Student: The target is a DUF2007 domain-containing protein from Acidaminobacter sp.: MYKIPMNNPFEADLFASMLEAEGIPYTVVDHSSLVFDGLFQMTMGWGHVEVPEEFRDAAEVLRKNFDDYVKNRAESGV

The starting design is an antibody Fv: VH: EVQLVQSGAEVKKPGASVKVSCKASGYTFTDSTMHWVRQAPGQGLEWMGRINPISGKTNYAQKFQGRVTMTRDTSISTAYMELSRLRSDDTAVYYCARFTAGYWGQGTLVTVSS VL: QSVLTQPPSVSEAPRQRVTISCSGSSSIVRVGLVHWYQQLPGKAPKLLIYYIFLRPAGVSDRFSGSKSGTSASLAISGLQSEDEADYYCAAVDTITKADVFGGGTKLTVL

Folding the sequences together gives this model.
């Protein structure tokens, strides 16, 4: 499985929806149940999205769009 | 340069089938899902379905379920859309497209007339 | 009728700003998968805006997109005669997983 780190549940939900729209199979994995939840999430992140290796390049195309979305949303102040 | 080149215009009788091809070049064919969209004369765009090129998995608009088949051949970077049991209101320009990459084929006019 | 609703037409004078709306249910518009296409007469559609507000390379910054609730909007500033076209929104229904086009909006530059 190819892992794509996510910073929060909103980002994970959006990226998963982008994968779904392209018919790319995925699994969302979060770390919310781990001991020292806040500290662990700073070192491990909130979680990640996994895709099968054969979809790695297709998922990376969407990841570039996703990164642009996040960047432009932050710059707009929303 | 990215190109989506479609097969030529077709004239069909009611009850026949049509198969439109869409040959992709200038990108890795398996990086992007292929969509099919049609436009009847003087009308808006109508989404027909999509195919994932890696898995071959399809998702069709409910209106076309049971009449449309979308396939692909990754060895020649080509997607296909077949529409069966044609009616006169299937007369339209048929497009293949990569939605978020912004590349559309030139369109294929399919005319259904007796 | 249409799951995505657009006004059938809009018009505005040159150099002004126009907004085209695209309204749907929360299952369609809420998730941020709205795209906008321009179709000049006799041409294939062209991507203007994807994922609500991203612009592809080569698309003027006169085109912008936004979303509020279950409504997305395309804004065109500094209107030019070359902007006369049909404009379509597209979105994915997160329940049915189907893509949907709006009915289209004809823009006239007065």
């Amino acid at each position: 499985m190819y892992k794509i780190p996510m910073n929060n549940p909103f980002e994970a939900d959006l990226f998963a929806s982008m994968l779904e729209a392209e018919g790319i199979p995925y699994t969302v994995v979060d770390h919310s149940s781990l001991v020292f939840d806040g500290l662990f999430q700073m070192t491990m992140g909130w979680g990640h999205v996994e895709v099968p290796e054969e979809f790695r390049d297709a998922a990376e195309v969407l990841r570039k769009n996703f990164d642009d979305y996040v960047k432009n949303r932050a710059e707009s102040g929303v | 340069e990215v190109q989506l080149v479609q097969s030529g215009a077709e004239v069909k009788k009611p009850g026949a089938s049509v198969k439109v091809s869409c040959k992709a070049s200038g990108y890795t064919f398996t990086d992007s899902t292929m969509h099919w969209v049609r436009q009847a004369p003087g009308q808006g765009l109508e989404w027909m379905g999509r195919i994932n090129p890696i898995s071959g998995k399809t998702n069709y608009a409910q209106k076309f379920q049971g009449r449309v088949t979308m396939t692909r051949d990754t060895s020649i970077s080509t997607a296909y859309m077949e529409l069966s049991r044609l009616r006169s209101d299937d007369t339209a320009v048929y497009y293949c497209a990569r939605f978020t990459a912004g590349y559309w084929g030139q369109g294929t006019l399919v005319t259904v007339s007796s | 009728q249409s799951v995505l609703t657009q006004p059938p037409s809009v018009s505005e004078a040159p150099r002004q700003r126009v907004t085209i709306s695209c309204s749907g249910s929360s299952s369609i518009v809420r998730v941020g998968l709205v795209h906008w296409y321009q179709q000049l007469p006799g041409k294939a559609p062209k991507l203007l805006i994807y994922y609500i507000f991203l612009r592809p390379a080569g698309v003027s910054d006169r085109f912008s997109g936004s979303k509020s609730g279950t409504s997305a909007s395309l804004a065109i500033s500094g209107l030019q005669s070359e902007d006369e076209a049909d404009y379509y929104c597209a979105a994915v229904d997160t329940i049915t997983k189907a893509d949907v086009f709006g009915g289209g909006t004809k823009l006239t530059v007065l």

How does it sit?

Tutor: VH surrounds target E22 and reaches E54, F55 and V61. VL covers two helical stretches of the target, S17 to A21 and N65 to R73. Numbering is sequential along each chain. All structures and binding effects here are computed predictions rather than measurements.

Student: The first step is VH T30K, where threonine grazes target A58. How does it compare with the reference, our best design so far?

Tutor: Predicted binding is about the same, so T30 stays. Lysine forms a salt bridge with target D57, while VH D31 shifts its packing from target V61 to D57. The gain and loss may cancel.

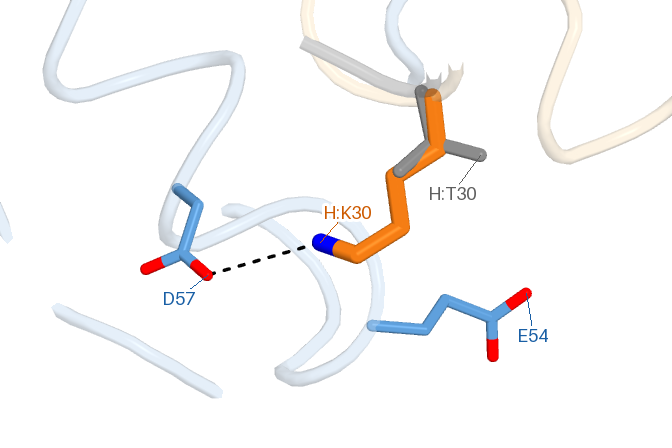
VH T30K is shown with the old side chain gray, the new one orange, and target E54 and D57 blue. Dashes in these pictures mark polar contacts in a single prediction; the text follows the consensus of the predictions, so the two can differ.

Student: VL L33 rests against target S17 and M18. What does L33V do?

Tutor: It is expected to hurt badly, and leucine stays. No reliable binding arrangement emerges. Valine may be too short to reach this helix.

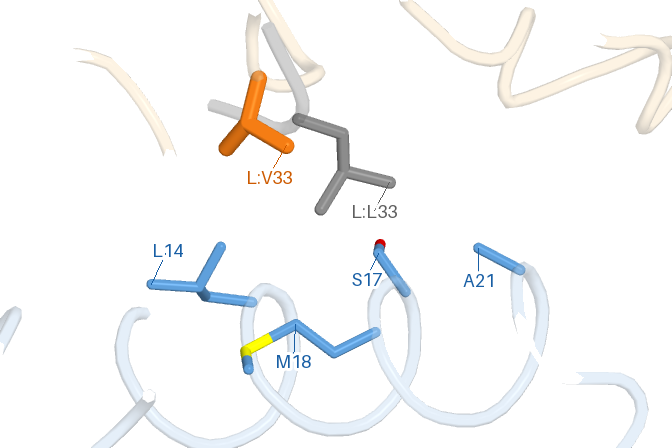
VL L33V is overlaid on the reference pose, beside target L14, S17, M18 and A21.

Student: And VH N52F? The asparagine hydrogen-bonds to the backbone of target E22.

Tutor: It underperforms in silico and is dropped. Its placement is uncertain, but phenylalanine cannot make that bond and may crowd the site.

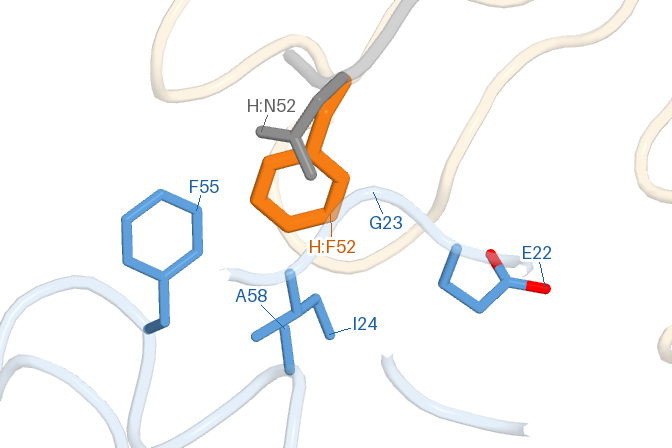
VH N52F appears with target E22, G23, I24, F55 and A58.

Student: VL Y50, in the framework, lies against target N65. What about Y50R?

Tutor: Predicted binding is stronger, making this the reference. Arginine only brushes N65, so the contacts do not explain the gain.

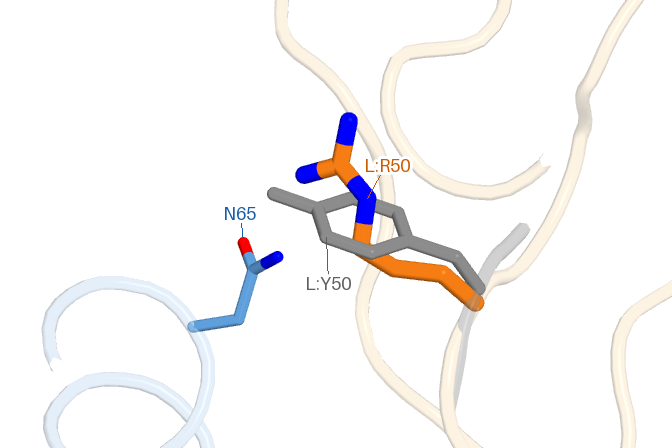
VL Y50R is shown beside target N65.

Student: VL D99 has no persistent target contact. How does D99W fare?

Tutor: It outperforms in silico and is carried forward. Tryptophan packs against target A21, plausibly burying more nonpolar surface. Contacts around target E22 also rearrange: VH H35 gains a hydrogen bond and VH R50 gains packing, while VH T33 loses two hydrogen bonds and VH N52 loses one.

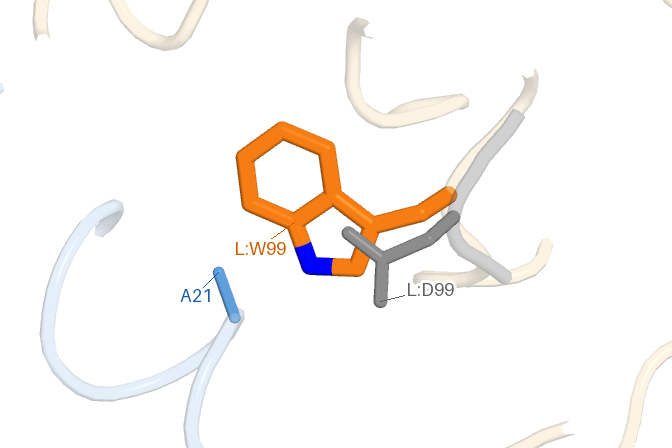
VL D99W is shown beside target A21.

Student: What about VH S55D with VL L33W? The serine skims target F55, and the leucine meets target S17 and M18.

Tutor: The pair is expected to help, and both join the reference. Aspartate packs against F55. Tryptophan keeps leucine's contacts, extends to target L14 and Y69, and hydrogen-bonds to S17. At target A21, VL V92 gains packing while VH R50 loses contact. A large ring bridging both helices could explain the gain and fits the valine result, but neither substitution is tested alone.

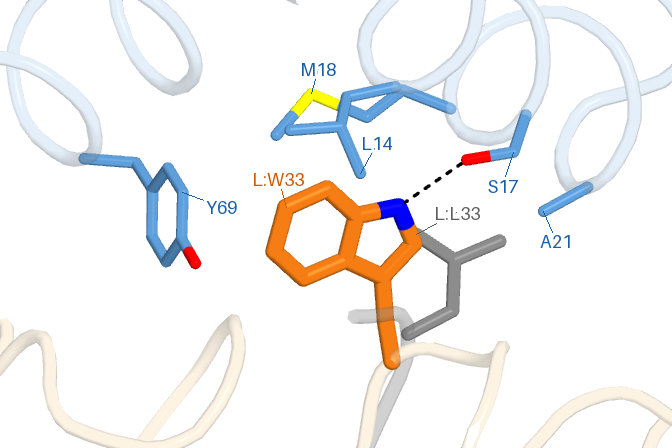
VL L33W appears with target L14, S17, M18, A21 and Y69.

Student: VL Y51 sits against target M18 and N65. What happens with Y51F?

Tutor: Predicted binding is much weaker, so tyrosine remains. The variant has no dependable pose. Only the hydroxyl is removed, suggesting a polar role that the packing contacts do not reveal.

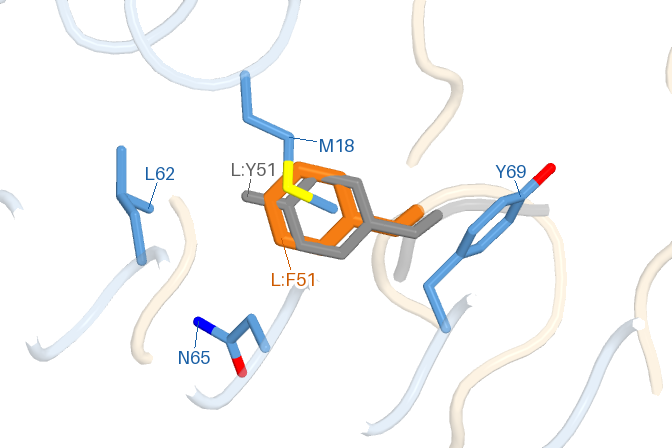
VL Y51F is shown with target M18, L62, N65 and Y69.

Student: VL F53 covers target Y69, N72 and R73. And F53L?

Tutor: It performs about equally in silico, and the reference keeps phenylalanine. Leucine touches the same residues, so an aromatic ring seems unnecessary. Elsewhere, VH R50 regains a hydrogen bond to target A21's backbone, and VL W33 reaches target F66.

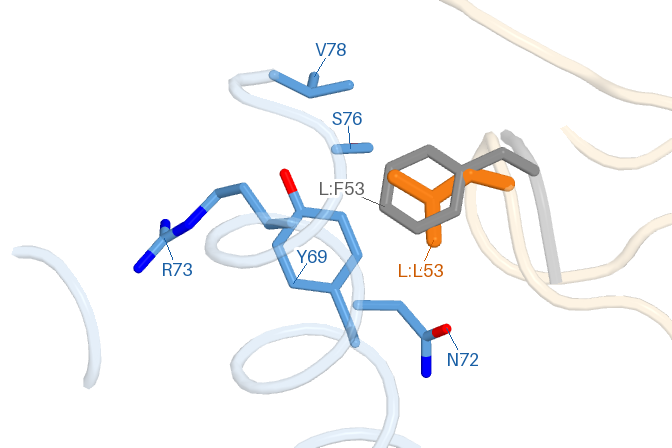
VL F53L appears with target Y69, N72, R73, S76 and V78.

Student: VH D31 touches target V61 near the like-charged D57. VH T33 packs against target E22 and hydrogen-bonds to its backbone. What do D31Y and T33S do together?

Tutor: They are expected to hurt, and neither is kept. Tyrosine packs against D57 and V61, and serine and VH N52 each add a hydrogen bond to E22. However, VH R50 loses its bond to target E20's backbone. That loss may outweigh relieving the charge repulsion, though the two substitutions' effects cannot be separated.

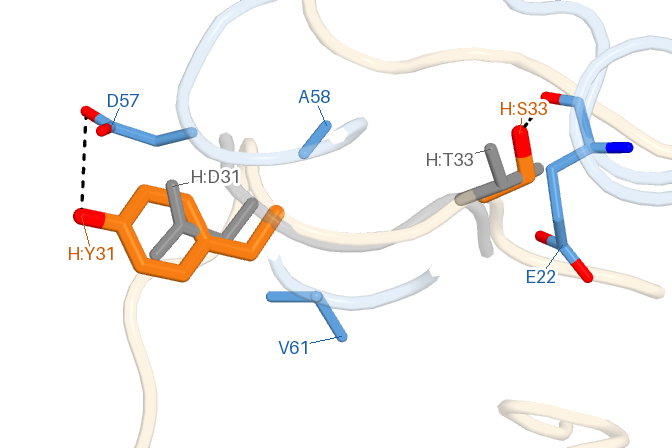
VH D31Y and T33S are shown with target E22, D57, A58 and V61.

Student: Returning to VL F53, against target Y69, N72 and R73, what about F53W?

Tutor: It underperforms severely in silico and is discarded. Tryptophan contacts the same residues, and VL K97 even gains a salt bridge to target E20, so the contacts offer no explanation. Since leucine is tolerated, excess bulk is a reasonable guess.

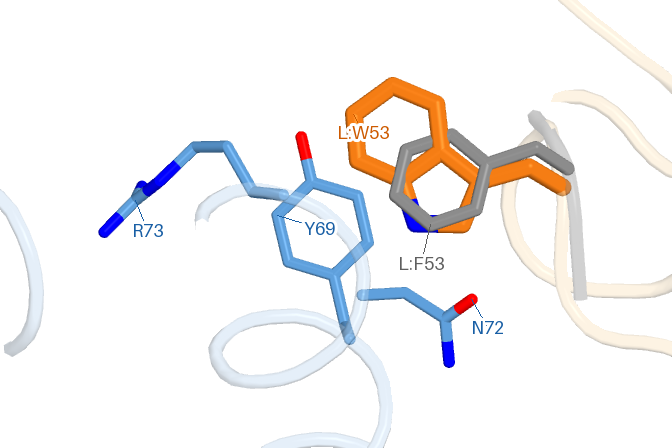
VL F53W appears with target Y69, N72 and R73.

Student: VH H35 hydrogen-bonds to target E22. How does H35I compare?

Tutor: Predicted binding is far weaker, and histidine stays. Isoleucine makes no lasting contact, VH T33 and R50 stop packing against E22, and R50 loses its bond to target E20's backbone. The VL K97 salt bridge appears again, but apparently cannot replace this polar network.

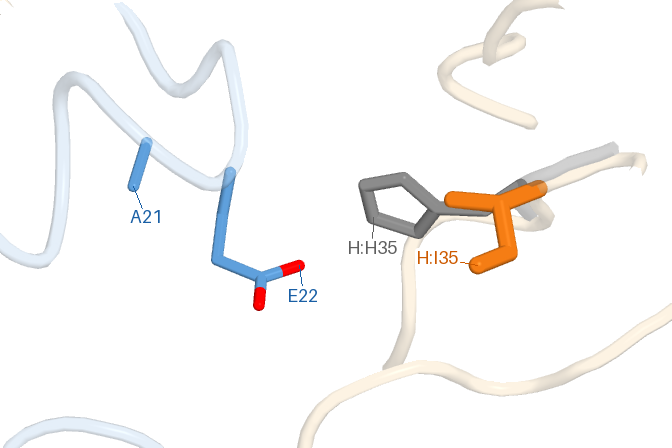
VH H35I is shown with target A21 and E22.

Student: Suppose VH D31Y accompanies VL Y51F. The aspartate lies by target D57 and V61, and the tyrosine against target M18 and N65.

Tutor: This step is expected to hurt greatly, leaving the reference unchanged. The complex cannot be modelled with confidence. Y51F alone behaves similarly and could account for this, so we learn little about D31Y.

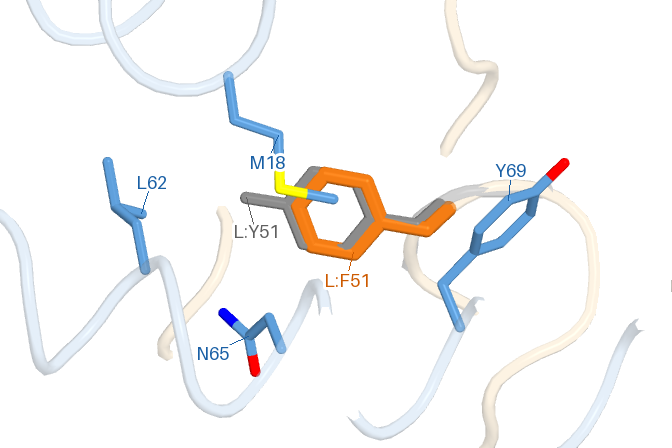
VL Y51F is overlaid on the reference pose, beside target M18, L62, N65 and Y69.

Student: VH D55 contacts target F55, and VL L54 contacts target D68, Y69 and N72. What about VH D55T with VL L54I?

Tutor: The pair underperforms in silico and is not adopted. Threonine still meets F55, now joined by VH N52, while isoleucine keeps Y69 and N72 but loses D68. Branching nearer the backbone may fit this helix poorly, although either substitution could be responsible.

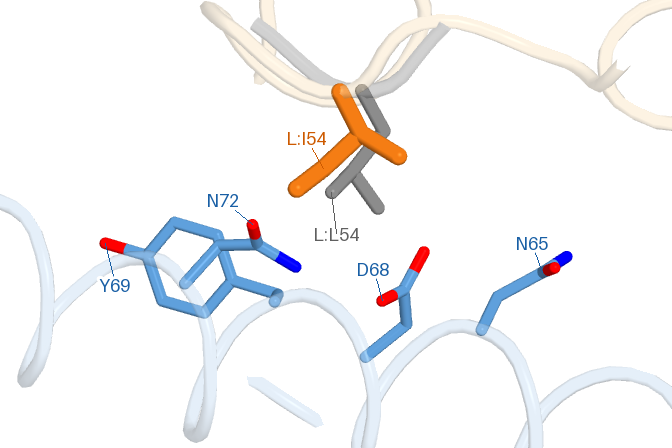
VL L54I appears with target N65, D68, Y69 and N72.

Student: VH R50 hydrogen-bonds to target E20's backbone and packs against E22. VH T100 lightly touches target E22, L62 and N65. What follows from R50N with T100S?

Tutor: Much weaker predicted binding, so both are dropped. Asparagine loses steady contact, and serine only grazes E22. VH T33's packing and H35's bond to E22 disappear, as does VL W99's bond to target A21's backbone. VL Y51 gains a hydrogen bond to E22 and VL K97 a salt bridge to E20. The long, positive arginine may organize this acidic patch, but its effect is not isolated.

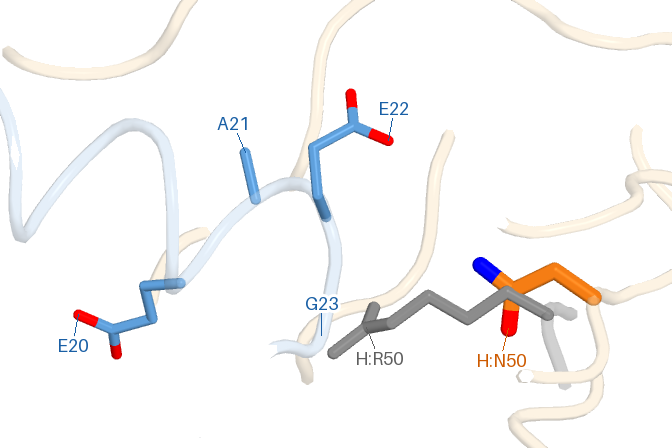
VH R50N is shown with target E20, A21, E22 and G23.

Student: And VH T100L alone, replacing that light touch on target E22, L62 and N65?

Tutor: It is expected to hurt, so threonine stays. Leucine packs against E22, perhaps shielding its charge from water without offering a polar partner.

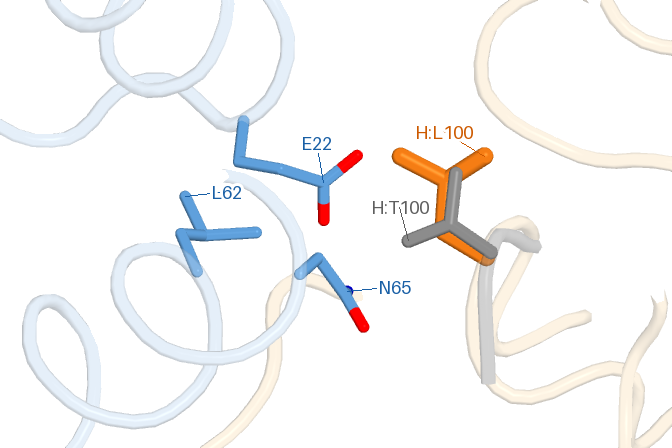
VH T100L appears with target E22, L62 and N65.

Student: Which design is best overall?

Tutor: The one carrying VH S55D and VL L33W, Y50R and D99W. Its predicted binding is far stronger than the starting design's, with a confidently modelled interface: VH: EVQLVQSGAEVKKPGASVKVSCKASGYTFTDSTMHWVRQAPGQGLEWMGRINPIDGKTNYAQKFQGRVTMTRDTSISTAYMELSRLRSDDTAVYYCARFTAGYWGQGTLVTVSS VL: QSVLTQPPSVSEAPRQRVTISCSGSSSIVRVGWVHWYQQLPGKAPKLLIRYIFLRPAGVSDRFSGSKSGTSASLAISGLQSEDEADYYCAAVDTITKAWVFGGGTKLTVL

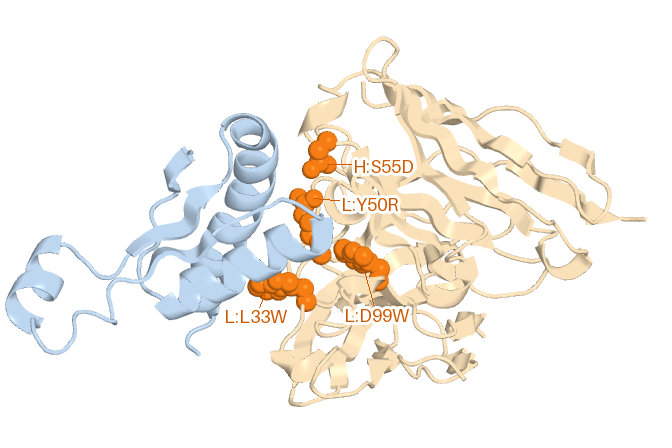
The final complex shows the target in pale blue and the binder in pale orange, with substituted side chains as orange spheres.

Student: What does this target want from a binder?

Tutor: The predictions favor polar partners around target E22 and the neighboring backbone: VH T33, H35, R50 and N52. On the helices they favor broad packing, with tryptophan at VL 99, tyrosine at VL 51, and phenylalanine or leucine at VL 53. VL W33 and VH D55 are favored as a pair, VL L54 seems worth keeping, and VL R50 is favored for unclear reasons. They argue against nonpolar replacements around target E22, shrinking VL 33, removing the VL 51 hydroxyl, or enlarging VL 53.